A phenylalanine lies almost at the very start of the target chain, its aromatic ring flanked in sequence by a methionine and an aspartate. The target is a CARD domain-containing protein from Percomorphaceae, possibly a single domain of it, and the binder is a nanobody of 115 residues.

Target sequence: MFDMKGEGDLKKARSGFVGGISEPVVKSLLDKLLEKKVITDSERESVDTKQNREDKARLVIDTVRKKGEAASSDMIEVLCELDPSLCEHLGLE

Starting nanobody: EVQLVESGGGLVQTGDSLRLSCAASGSSSTFLSMAWFRQAPGKQRELVARVSLRGNTDYADFAKVRFTISRDTAKQTVYLQMSSLRPEDTAVYYCAVANARNDYWGQGTQVTVSS

Modelled complex:
């Protein structure tokens, strides 16, 4: 494998992700992660209860990282499709 | 299921140019990375060049001057333009594409450069 990304890459990108992701992109990310069954309806609801963008971002990235390598890779793929500029900035591409 | 088809290889003379193409099918996702590798007889497979989704390139030292990688994201196709070919460029050239989770490899196309 010549360019695999996973949980460790999300760990390194965490603060940049929290600081750089917009609310519309968080919502789109949640929609895609739910569609791919990376997160559950309950987990989606938990993120939606957060009052600000940063807390939503923290919860989603931490929830996905705790699920392991496959979930983390799925999130990276989705994020890079939704926000290629942020993906590049975070070193995830 | 992702399928890769390389084309454009062949037998050429020293100093010639060739353009390799590799089309990826069977995925609705855009790949994060596309690359060309090569393997000469008795040697380990080595990176020639890769290109990111945003167009950032990375080249092996031997390729920096003479080879150019590019991609067409709409066609899910990666190209390698090879110029000033030398006998030491003789190898099987493999395309590779990757998303965050998996990489996929073509079956290879032979490039042979005669004196």
């Amino acid at each position: 494998m010549f360019d695999m990304k996973g949980e460790g890459d999300l760990k390194k990108a965490r603060s940049g992700f929290v600081g750089g992701i917009s609310e519309p992109v968080v919502k789109s990310l949640l929609d895609k992660l739910l569609e791919k069954k990376v997160i559950t309806d309950s987990e989606r609801e938990s993120v939606d209860t957060k009052q600000n963008r940063e807390d939503k971002a923290r919860l989603v990235i931490d929830t996905v990282r705790k699920k392991g390598e496959a979930a983390s890779s799925d999130m990276i793929e989705v994020l890079c499709e939704l926000d290629p500029s942020l993906c590049e900035h975070l070193g995830l591409e | 299921e992702v399928q890769l088809v390389e084309s454009g290889g062949g037998l050429v003379q020293t100093g010639d140019s060739l353009r390799l193409s590799c089309a990826a099918s069977g995925s609705s996702s855009t790949f994060l990375s596309m690359a060309w590798f090569r393997q000469a007889p008795g040697k380990q497979r080595e990176l020639v060049a890769r290109v990111s989704l945003r167009g950032n390139t990375d080249y092996a030292d031997f390729a920096k001057v003479r080879f150019t990688i590019s991609r067409d994201t709409a066609k899910q196709t990666v190209y390698l333009q090879m110029s000033s070919l030398r006998p030491e460029d003789t190898a099987v050239y493999y395309c590779a594409v990757a998303n965050a989770r998996n990489d996929y490899w073509g079956q290879g196309t032979q490039v042979t450069v005669s004196s």

Nothing here is measured in a laboratory: a computer model supplies every structure and every verdict. Numbering runs sequentially along each chain and follows no antibody scheme. Each step edits the running best, which at first is the starting nanobody.

## Step 1: Position 100

The edit is alanine 100 to leucine, in the binder's CDR3. The starting nanobody cannot be placed reliably on the target, so Ala100 has no assignable partners. Judged against the running best, the predicted effect on binding is a reduction. The variant has no dependable placement either, leaving no contacts to explain the result. Alanine stays.

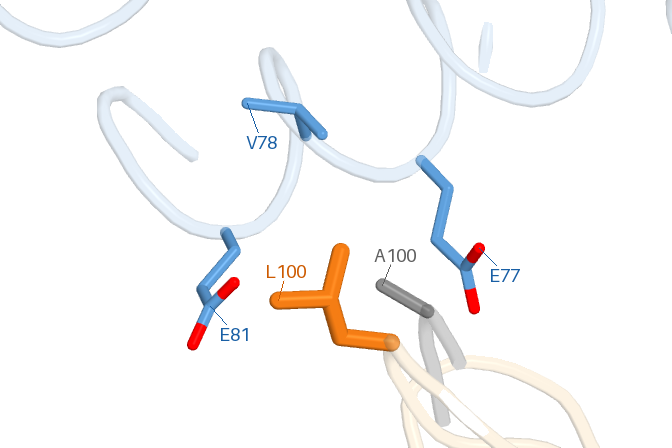
Alanine 100 to leucine near target Glu77, Val78 and Glu81, with the old binder laid onto the new pose, the old side chain gray, the new one orange and target residues blue. Each close-up shows one of several predicted models, with close polar atoms joined by dashes; a bond that most other predictions lack is treated as absent in the text.

## Step 2: Position 30

In CDR1, the edit is threonine 30 to isoleucine, again at a residue whose partners are unknown. Compared with the running best, the variant shows a gain in predicted affinity and takes its place. A credible complex now emerges, with Ile30 resting against the target's Cys80 and Glu81. Replacing a hydroxyl with hydrocarbon plausibly suits the cysteine and the nonpolar stem of the glutamate.

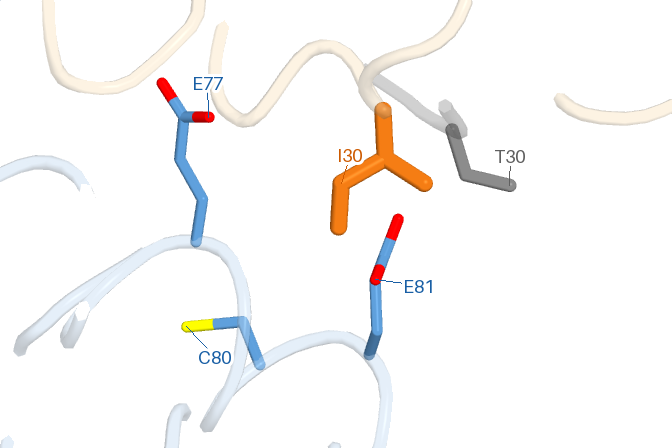
Threonine 30 to isoleucine, with target Glu77, Cys80 and Glu81.

## Step 3: Position 52

The edit is serine 52 to glycine, in CDR2. The serine touches and hydrogen-bonds to Glu93, the target's last residue. This variant is modelled to bind worse, and serine is retained. The binder's placement becomes uncertain again. Glycine offers Glu93 no side chain and makes the loop more flexible, and either could account for the loss.

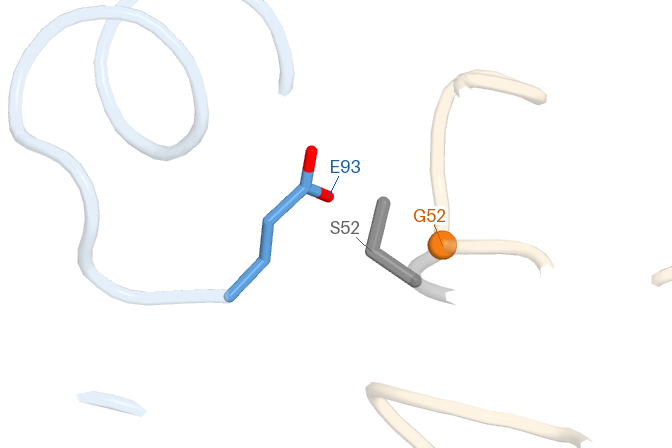
Serine 52 to glycine, with target Glu93.

## Step 4: Position 103

The edit is aspartate 103 to glutamate, in CDR3. Asp103 lies against the target's Met1 and Phe2 and hydrogen-bonds to their backbone. The computed call is far better, and the variant becomes the running best.

Glu103 keeps only the packing against Phe2. Elsewhere, binder Ile30 leaves Cys80, and binder Ser33 loses its contact and hydrogen bond with target Asp3. These losses do not explain so large a gain. The extra methylene may let the same charge sit more comfortably beside the target's N-terminus.

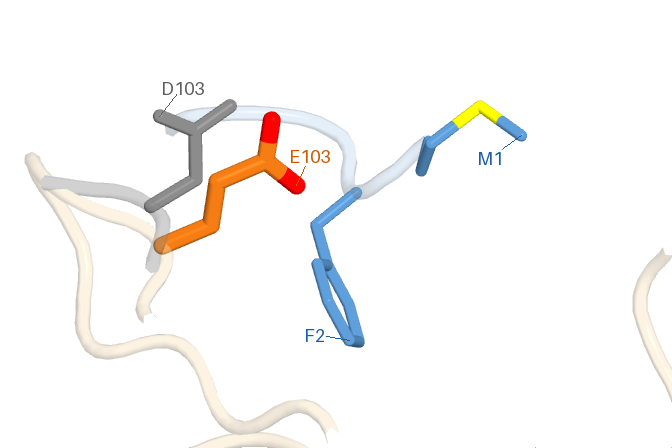
Aspartate 103 to glutamate, with target Met1 and Phe2.

## Step 5: Positions 54, 100 and 102

The edits are arginine 54 to serine, alanine 100 to serine and asparagine 102 to glutamine. In CDR2, Arg54 spans the target's Pro84, Ser85, Glu88 and Glu93, with a salt bridge to Glu88 and hydrogen bonds to Ser85 and Glu93. Ala100 fits against target Lys5, Ser73 and Glu77, its backbone bonded to Lys5 and Glu77, while Asn102 grazes Met4. Together the edits are predicted to disfavor complex formation, and none is kept.

Ser54 trades the salt bridge for a hydrogen bond and gives up Ser85. Ser100 adds hydrogen bonds to Glu77 and the Ser73 backbone but no longer packs against Lys5. Gln102 still grazes Met4, and binder Leu53 loses a backbone bond to Glu93. No single edit can be blamed.

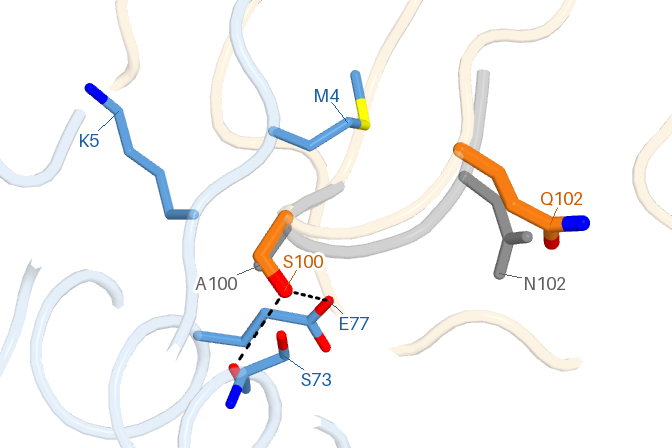
Alanine 100 to serine and asparagine 102 to glutamine, with target Met4, Lys5, Ser73 and Glu77.

## Step 6: Position 102

Asparagine 102 to glutamine is now tried alone, where the binder only brushes target Met4. After the edit, predicted affinity is about level with the running best, which keeps its asparagine. Glutamine makes the same faint contact, as suits a peripheral position. The previous loss therefore probably involves position 54, position 100 or both.

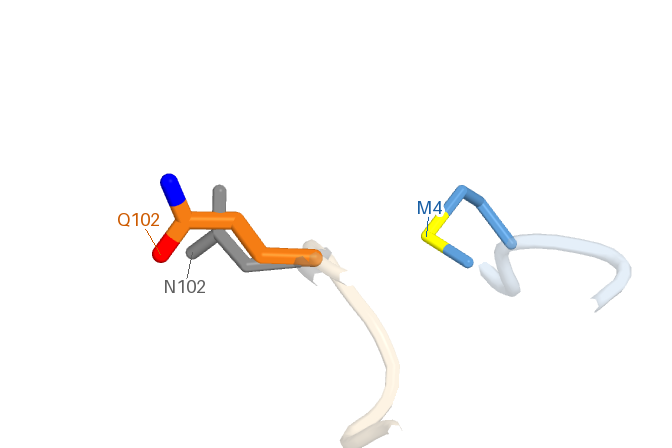
Asparagine 102 to glutamine, with target Met4.

## Step 7: Positions 33, 52 and 54

The edits are serine 33 to glutamine, serine 52 to phenylalanine and arginine 54 to serine. Ser33, in CDR1, touches target Phe2. Ser52 bonds to Glu93, and Arg54 covers the patch around Pro84 and Glu88. The predicted effect on binding is an improvement over the running best, and all three edits go forward.

Gln33 stays on Phe2, and Phe52 lies against Glu93 without a hydrogen bond. Ser54 touches Pro84 and Glu88 and offers its hydroxyl to Glu93, while binder Leu53 loses its backbone bond there. The credit cannot be divided, but the salt bridge to Glu88 appears dispensable in this combination.

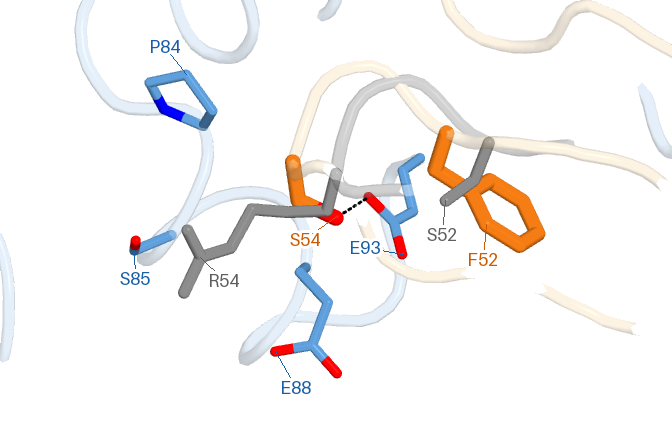
Arginine 54 to serine and serine 52 to phenylalanine, with target Pro84, Ser85, Glu88 and Glu93.

## Step 8: Positions 53, 56 and 101

The edits are leucine 53 to glutamine and asparagine 56 to glutamine in CDR2, with arginine 101 to lysine in CDR3. Leu53 rests on target Cys80, Asn56 skims Glu88 and Glu93, and Arg101 leans on Ser73. Relative to the running best, the variant loses predicted affinity and is set aside.

Gln53 remains on Cys80, bonds to its backbone and gains a main-chain bond to Glu93. Gln56 skims only Glu88, while Lys101 adds contact with Ala70 and a salt bridge to Asp74. Binder Leu32 and the Ser54 backbone also engage Glu93. These additions do not explain the loss, although burying a polar amide against Cys80 could carry a cost.

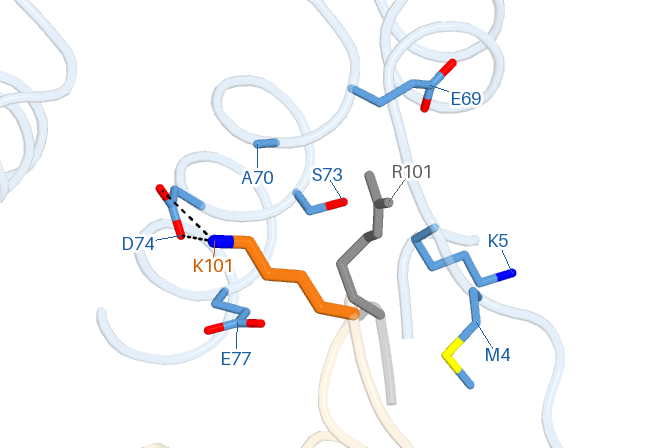
Arginine 101 to lysine, with target residues including Ala70, Ser73 and Asp74.

## Step 9: Position 54

The edit is serine 54 to threonine. The serine touches target Pro84 and Glu88 and hydrogen-bonds to Glu93. In the model, this variant binds worse, so serine stays. Thr54 preserves the packing but loses the hydrogen bond, and binder Leu32 comes into contact with Glu93. A methyl branch so near the backbone may keep the hydroxyl from turning toward its partner.

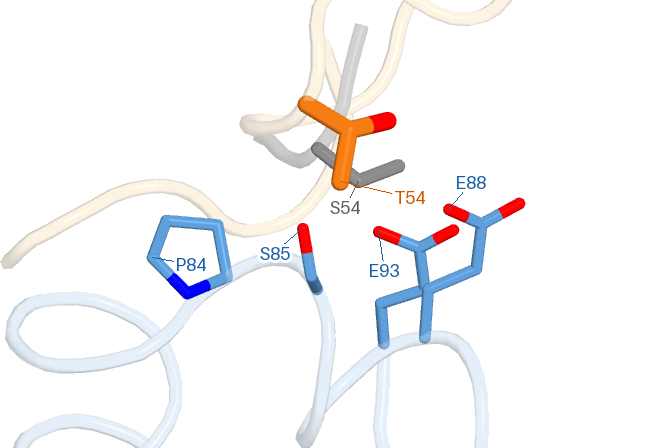
Serine 54 to threonine, with target Pro84, Ser85, Glu88 and Glu93.

## Step 10: Position 101

The edit is arginine 101 to tyrosine, at a residue lying against target Ser73. The computed call is far worse, and arginine is kept. The complex can no longer be modelled with confidence. Ser73 sits among the acidic Glu69, Asp74 and Glu77, a neighborhood that may suit a flexible, positive side chain better than a neutral ring.

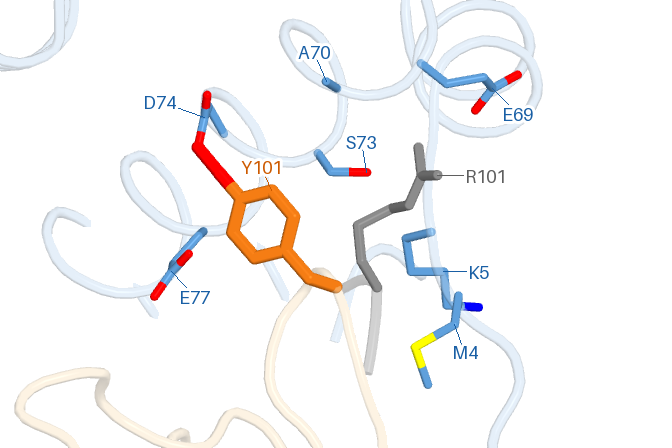
Arginine 101 to tyrosine, with target residues including Glu69, Ser73, Asp74 and Glu77.

## Step 11: Position 52

The edit is phenylalanine 52 to asparagine, replacing the ring that lies against target Glu93. It is predicted to disfavor complex formation, so phenylalanine remains. Asn52 still touches Glu93, as binder Leu32 now does, while binder Ser54 exchanges packing on Pro84 for a bond to its backbone. The smaller amide probably covers Glu93 less well, and it forms no hydrogen bond there in compensation.

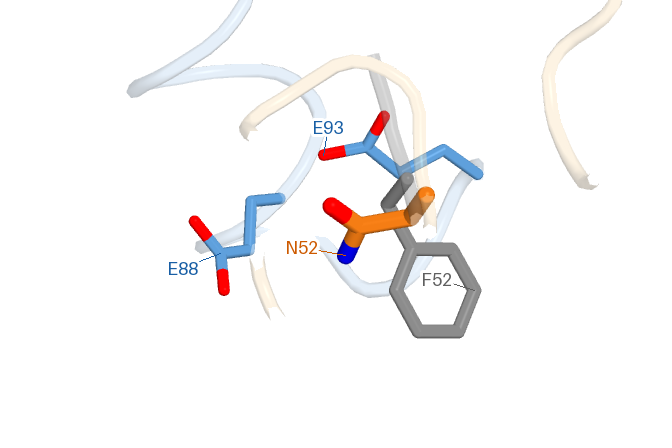
Phenylalanine 52 to asparagine, with target Glu88 and Glu93.

## Step 12: Positions 97, 101 and 103

The edits, all in CDR3, are valine 97 to isoleucine, arginine 101 to glycine and glutamate 103 to aspartate. Val97 grazes target Phe2 and Arg101 touches Ser73. In the current complex, Glu103 both contacts Phe2 and bonds to its backbone. After the edits, predicted affinity falls far below the running best, and they are discarded.

No trustworthy pose remains. Reversing the favorable edit of step 4 is a reasonable suspect, as is removing the arginine side chain, but the effects cannot be separated.

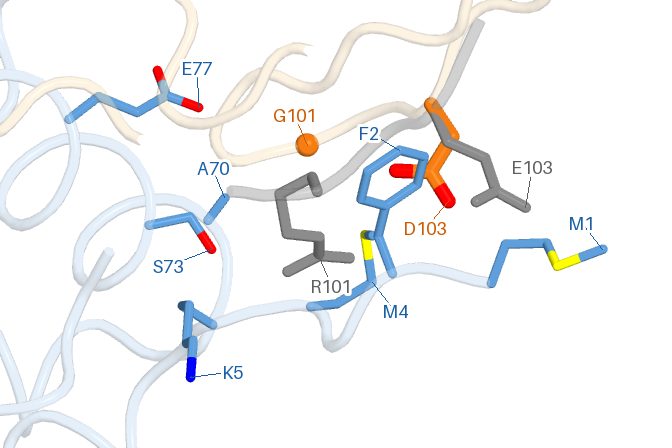
Glutamate 103 to aspartate and arginine 101 to glycine, laid onto the earlier pose, with target residues including Met1, Phe2 and Ser73.

## Step 13: Positions 54, 100 and 101

The edits are serine 54 to arginine, alanine 100 to histidine and arginine 101 to tyrosine. Ser54 touches target Pro84 and Glu88 and bonds to Glu93. Ala100 nestles against Ser73 and Glu77 with backbone bonds to Lys5 and Glu77, and Arg101 meets Ser73. The predicted effect on binding is a large reduction, leaving the running best unchanged.

The binder's position is again unresolved. Tyr101 alone produced such a result in step 10, so little can be concluded about Arg54 or His100.

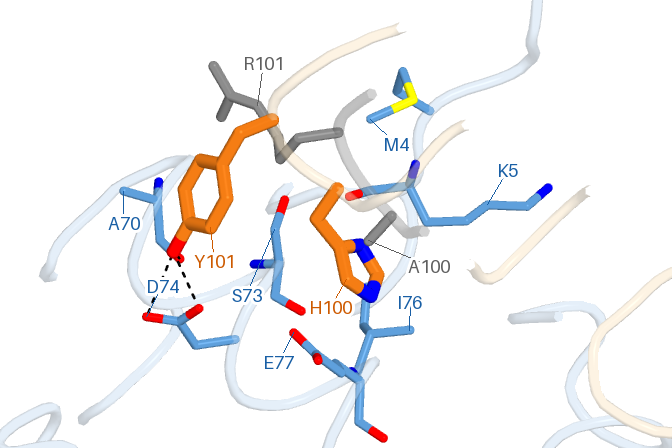
Alanine 100 to histidine and arginine 101 to tyrosine, with target residues including Lys5, Ser73, Asp74 and Glu77.

## Step 14: Position 53

The edit is leucine 53 to valine, shortening the side chain that rests on target Cys80. The variant shows a gain in predicted affinity and becomes the running best.

Val53 keeps the Cys80 contact, and the backbones of binder residues 53 and 54 now bond to Glu93. Binder Leu32 also reaches Glu93, while Ser54 leaves Pro84. A smaller hydrophobic group may let the loop settle closer. Similar Glu93 contacts appeared with Gln53 in step 8, so they alone do not guarantee a gain.

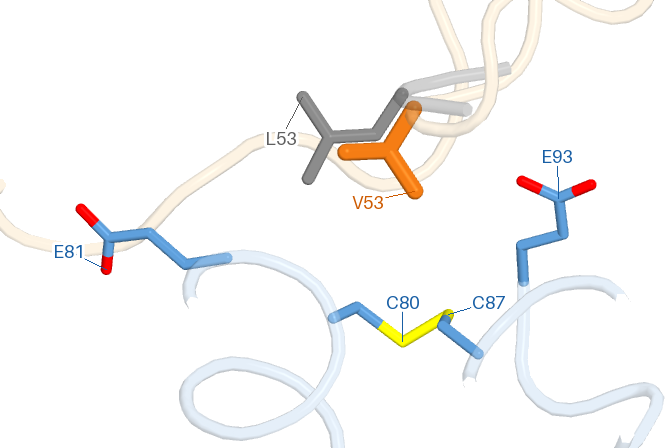
Leucine 53 to valine, with target Cys80, Glu81, Cys87 and Glu93.

## Step 15: Position 54

The edit is serine 54 to valine. Ser54 now touches target Glu88 and holds Glu93 through both backbone and hydroxyl. This variant is modelled to bind far worse and is dropped. It yields no reliable complex. Valine is branched like threonine and also lacks a hydroxyl, which probably makes it a poorer fit still between these glutamates.

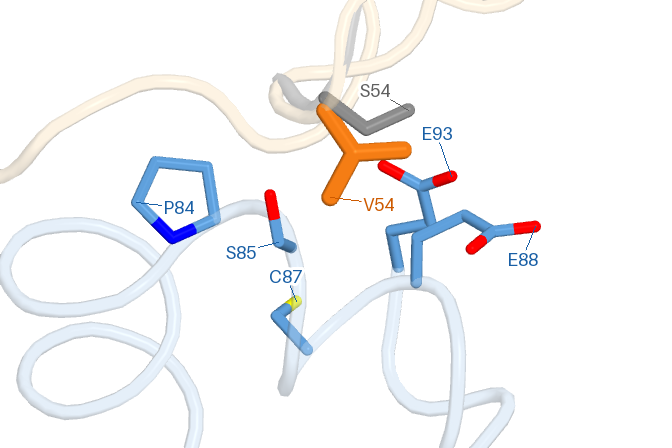
Serine 54 to valine, laid onto the earlier pose, with target residues including Pro84, Glu88 and Glu93.

## Step 16: Position 101

Arginine 101 to tyrosine is tried in the Val53 background, where the arginine touches target Ala70 and Ser73. The computed call is far worse, and arginine stays.

This time the contacts can be read. Tyr101 touches Ala70, Ser73 and Glu77 and hydrogen-bonds to Asp74 and the Ala70 backbone, while binder Asn56 gains contact with Glu88. However, the binder's framework Phe37 loses target Phe2, and its Asn99 loses Glu77. The ring may make its local contacts at the expense of the wider fit, besides removing a positive charge.

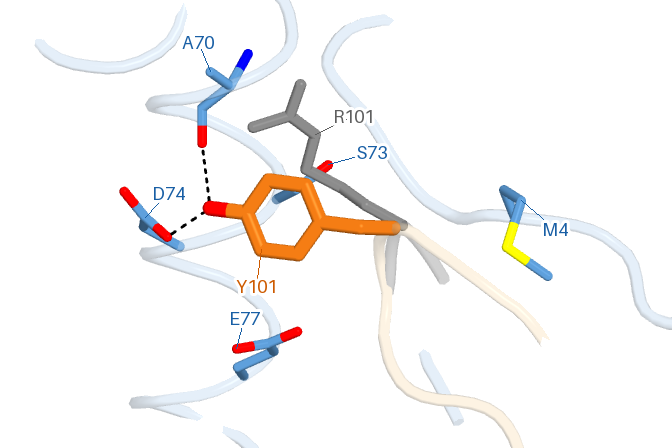
Arginine 101 to tyrosine, with target Met4, Ala70, Ser73, Asp74 and Glu77.

## Step 17: Positions 32, 35 and 54

The edits are leucine 32 to tryptophan and alanine 35 to tryptophan in CDR1, with serine 54 to tyrosine. Leu32 touches target Cys80 and Glu93, Ala35 adjoins Phe2, and Ser54 contacts Glu88 and bonds to Glu93. The set is predicted to strongly disfavor complex formation and is not adopted. The model finds no convincing placement. Large rings probably overfill these occupied spaces, though no individual edit is shown to be responsible.

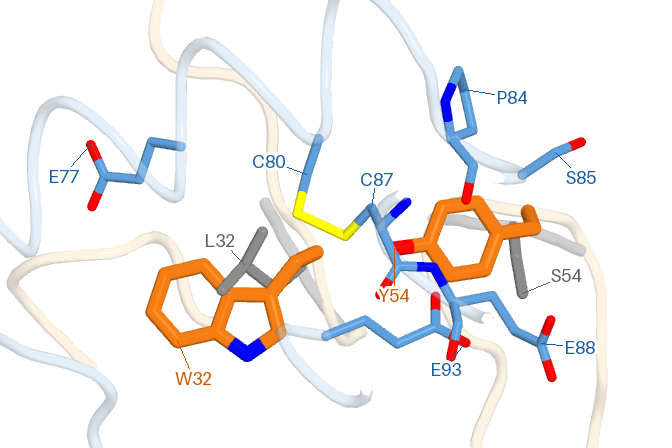
Serine 54 to tyrosine and leucine 32 to tryptophan, laid onto the earlier pose, with target residues including Cys80, Glu88 and Glu93.

## What the target wants

The overall best is the design from step 14, carrying Ile30, Gln33, Phe52, Val53, Ser54 and Glu103. It is predicted to bind far better than the start, with a confidently modelled interface.

Final nanobody: EVQLVESGGGLVQTGDSLRLSCAASGSSSIFLQMAWFRQAPGKQRELVARVFVSGNTDYADFAKVRFTISRDTAKQTVYLQMSSLRPEDTAVYYCAVANARNEYWGQGTQVTVSS

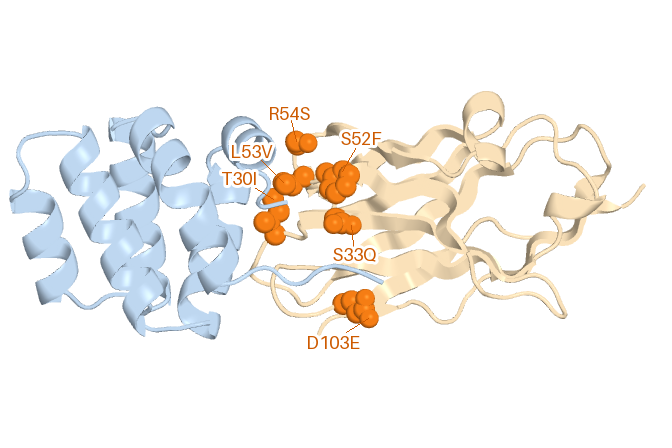
The whole final complex, with the target pale blue, the binder pale orange and side chains that differ from the start as orange spheres.

The predictions favor a binder that surrounds the target's Phe2. Binder Gln33, Ala35, Phe37, Ala96 and Ala98 lie against it, and Glu103 also bonds to its backbone. Glutamate is strongly preferred to aspartate at 103.

Along the target helix bearing Ser73, Glu77 and Cys80, the predictions favor a small alanine at binder position 100, whose backbone bonds to Lys5 and Glu77, and arginine at 101. Binder Ser29 and Asn99 also engage Glu77. Moderate hydrophobic side chains suit the rest of this face, with Ile30 against Glu77 and Glu81, and Leu32 and Val53 against Cys80. Position 102 accepts either amide.

At the target's C-terminus, the favored arrangement places binder Phe52 against Glu93 and bonds that glutamate through the CDR2 backbone and an unbranched Ser54, while Asn56 bonds to Glu88.

The predictions argue against tyrosine at 101, leucine at 100, glycine or asparagine at 52, threonine or valine at 54, and large rings placed together at 32, 35 and 54. Extra hydrogen bonds and salt bridges repeatedly accompany weaker predicted binding here, so a new contact is best judged by how the whole interface fits around it.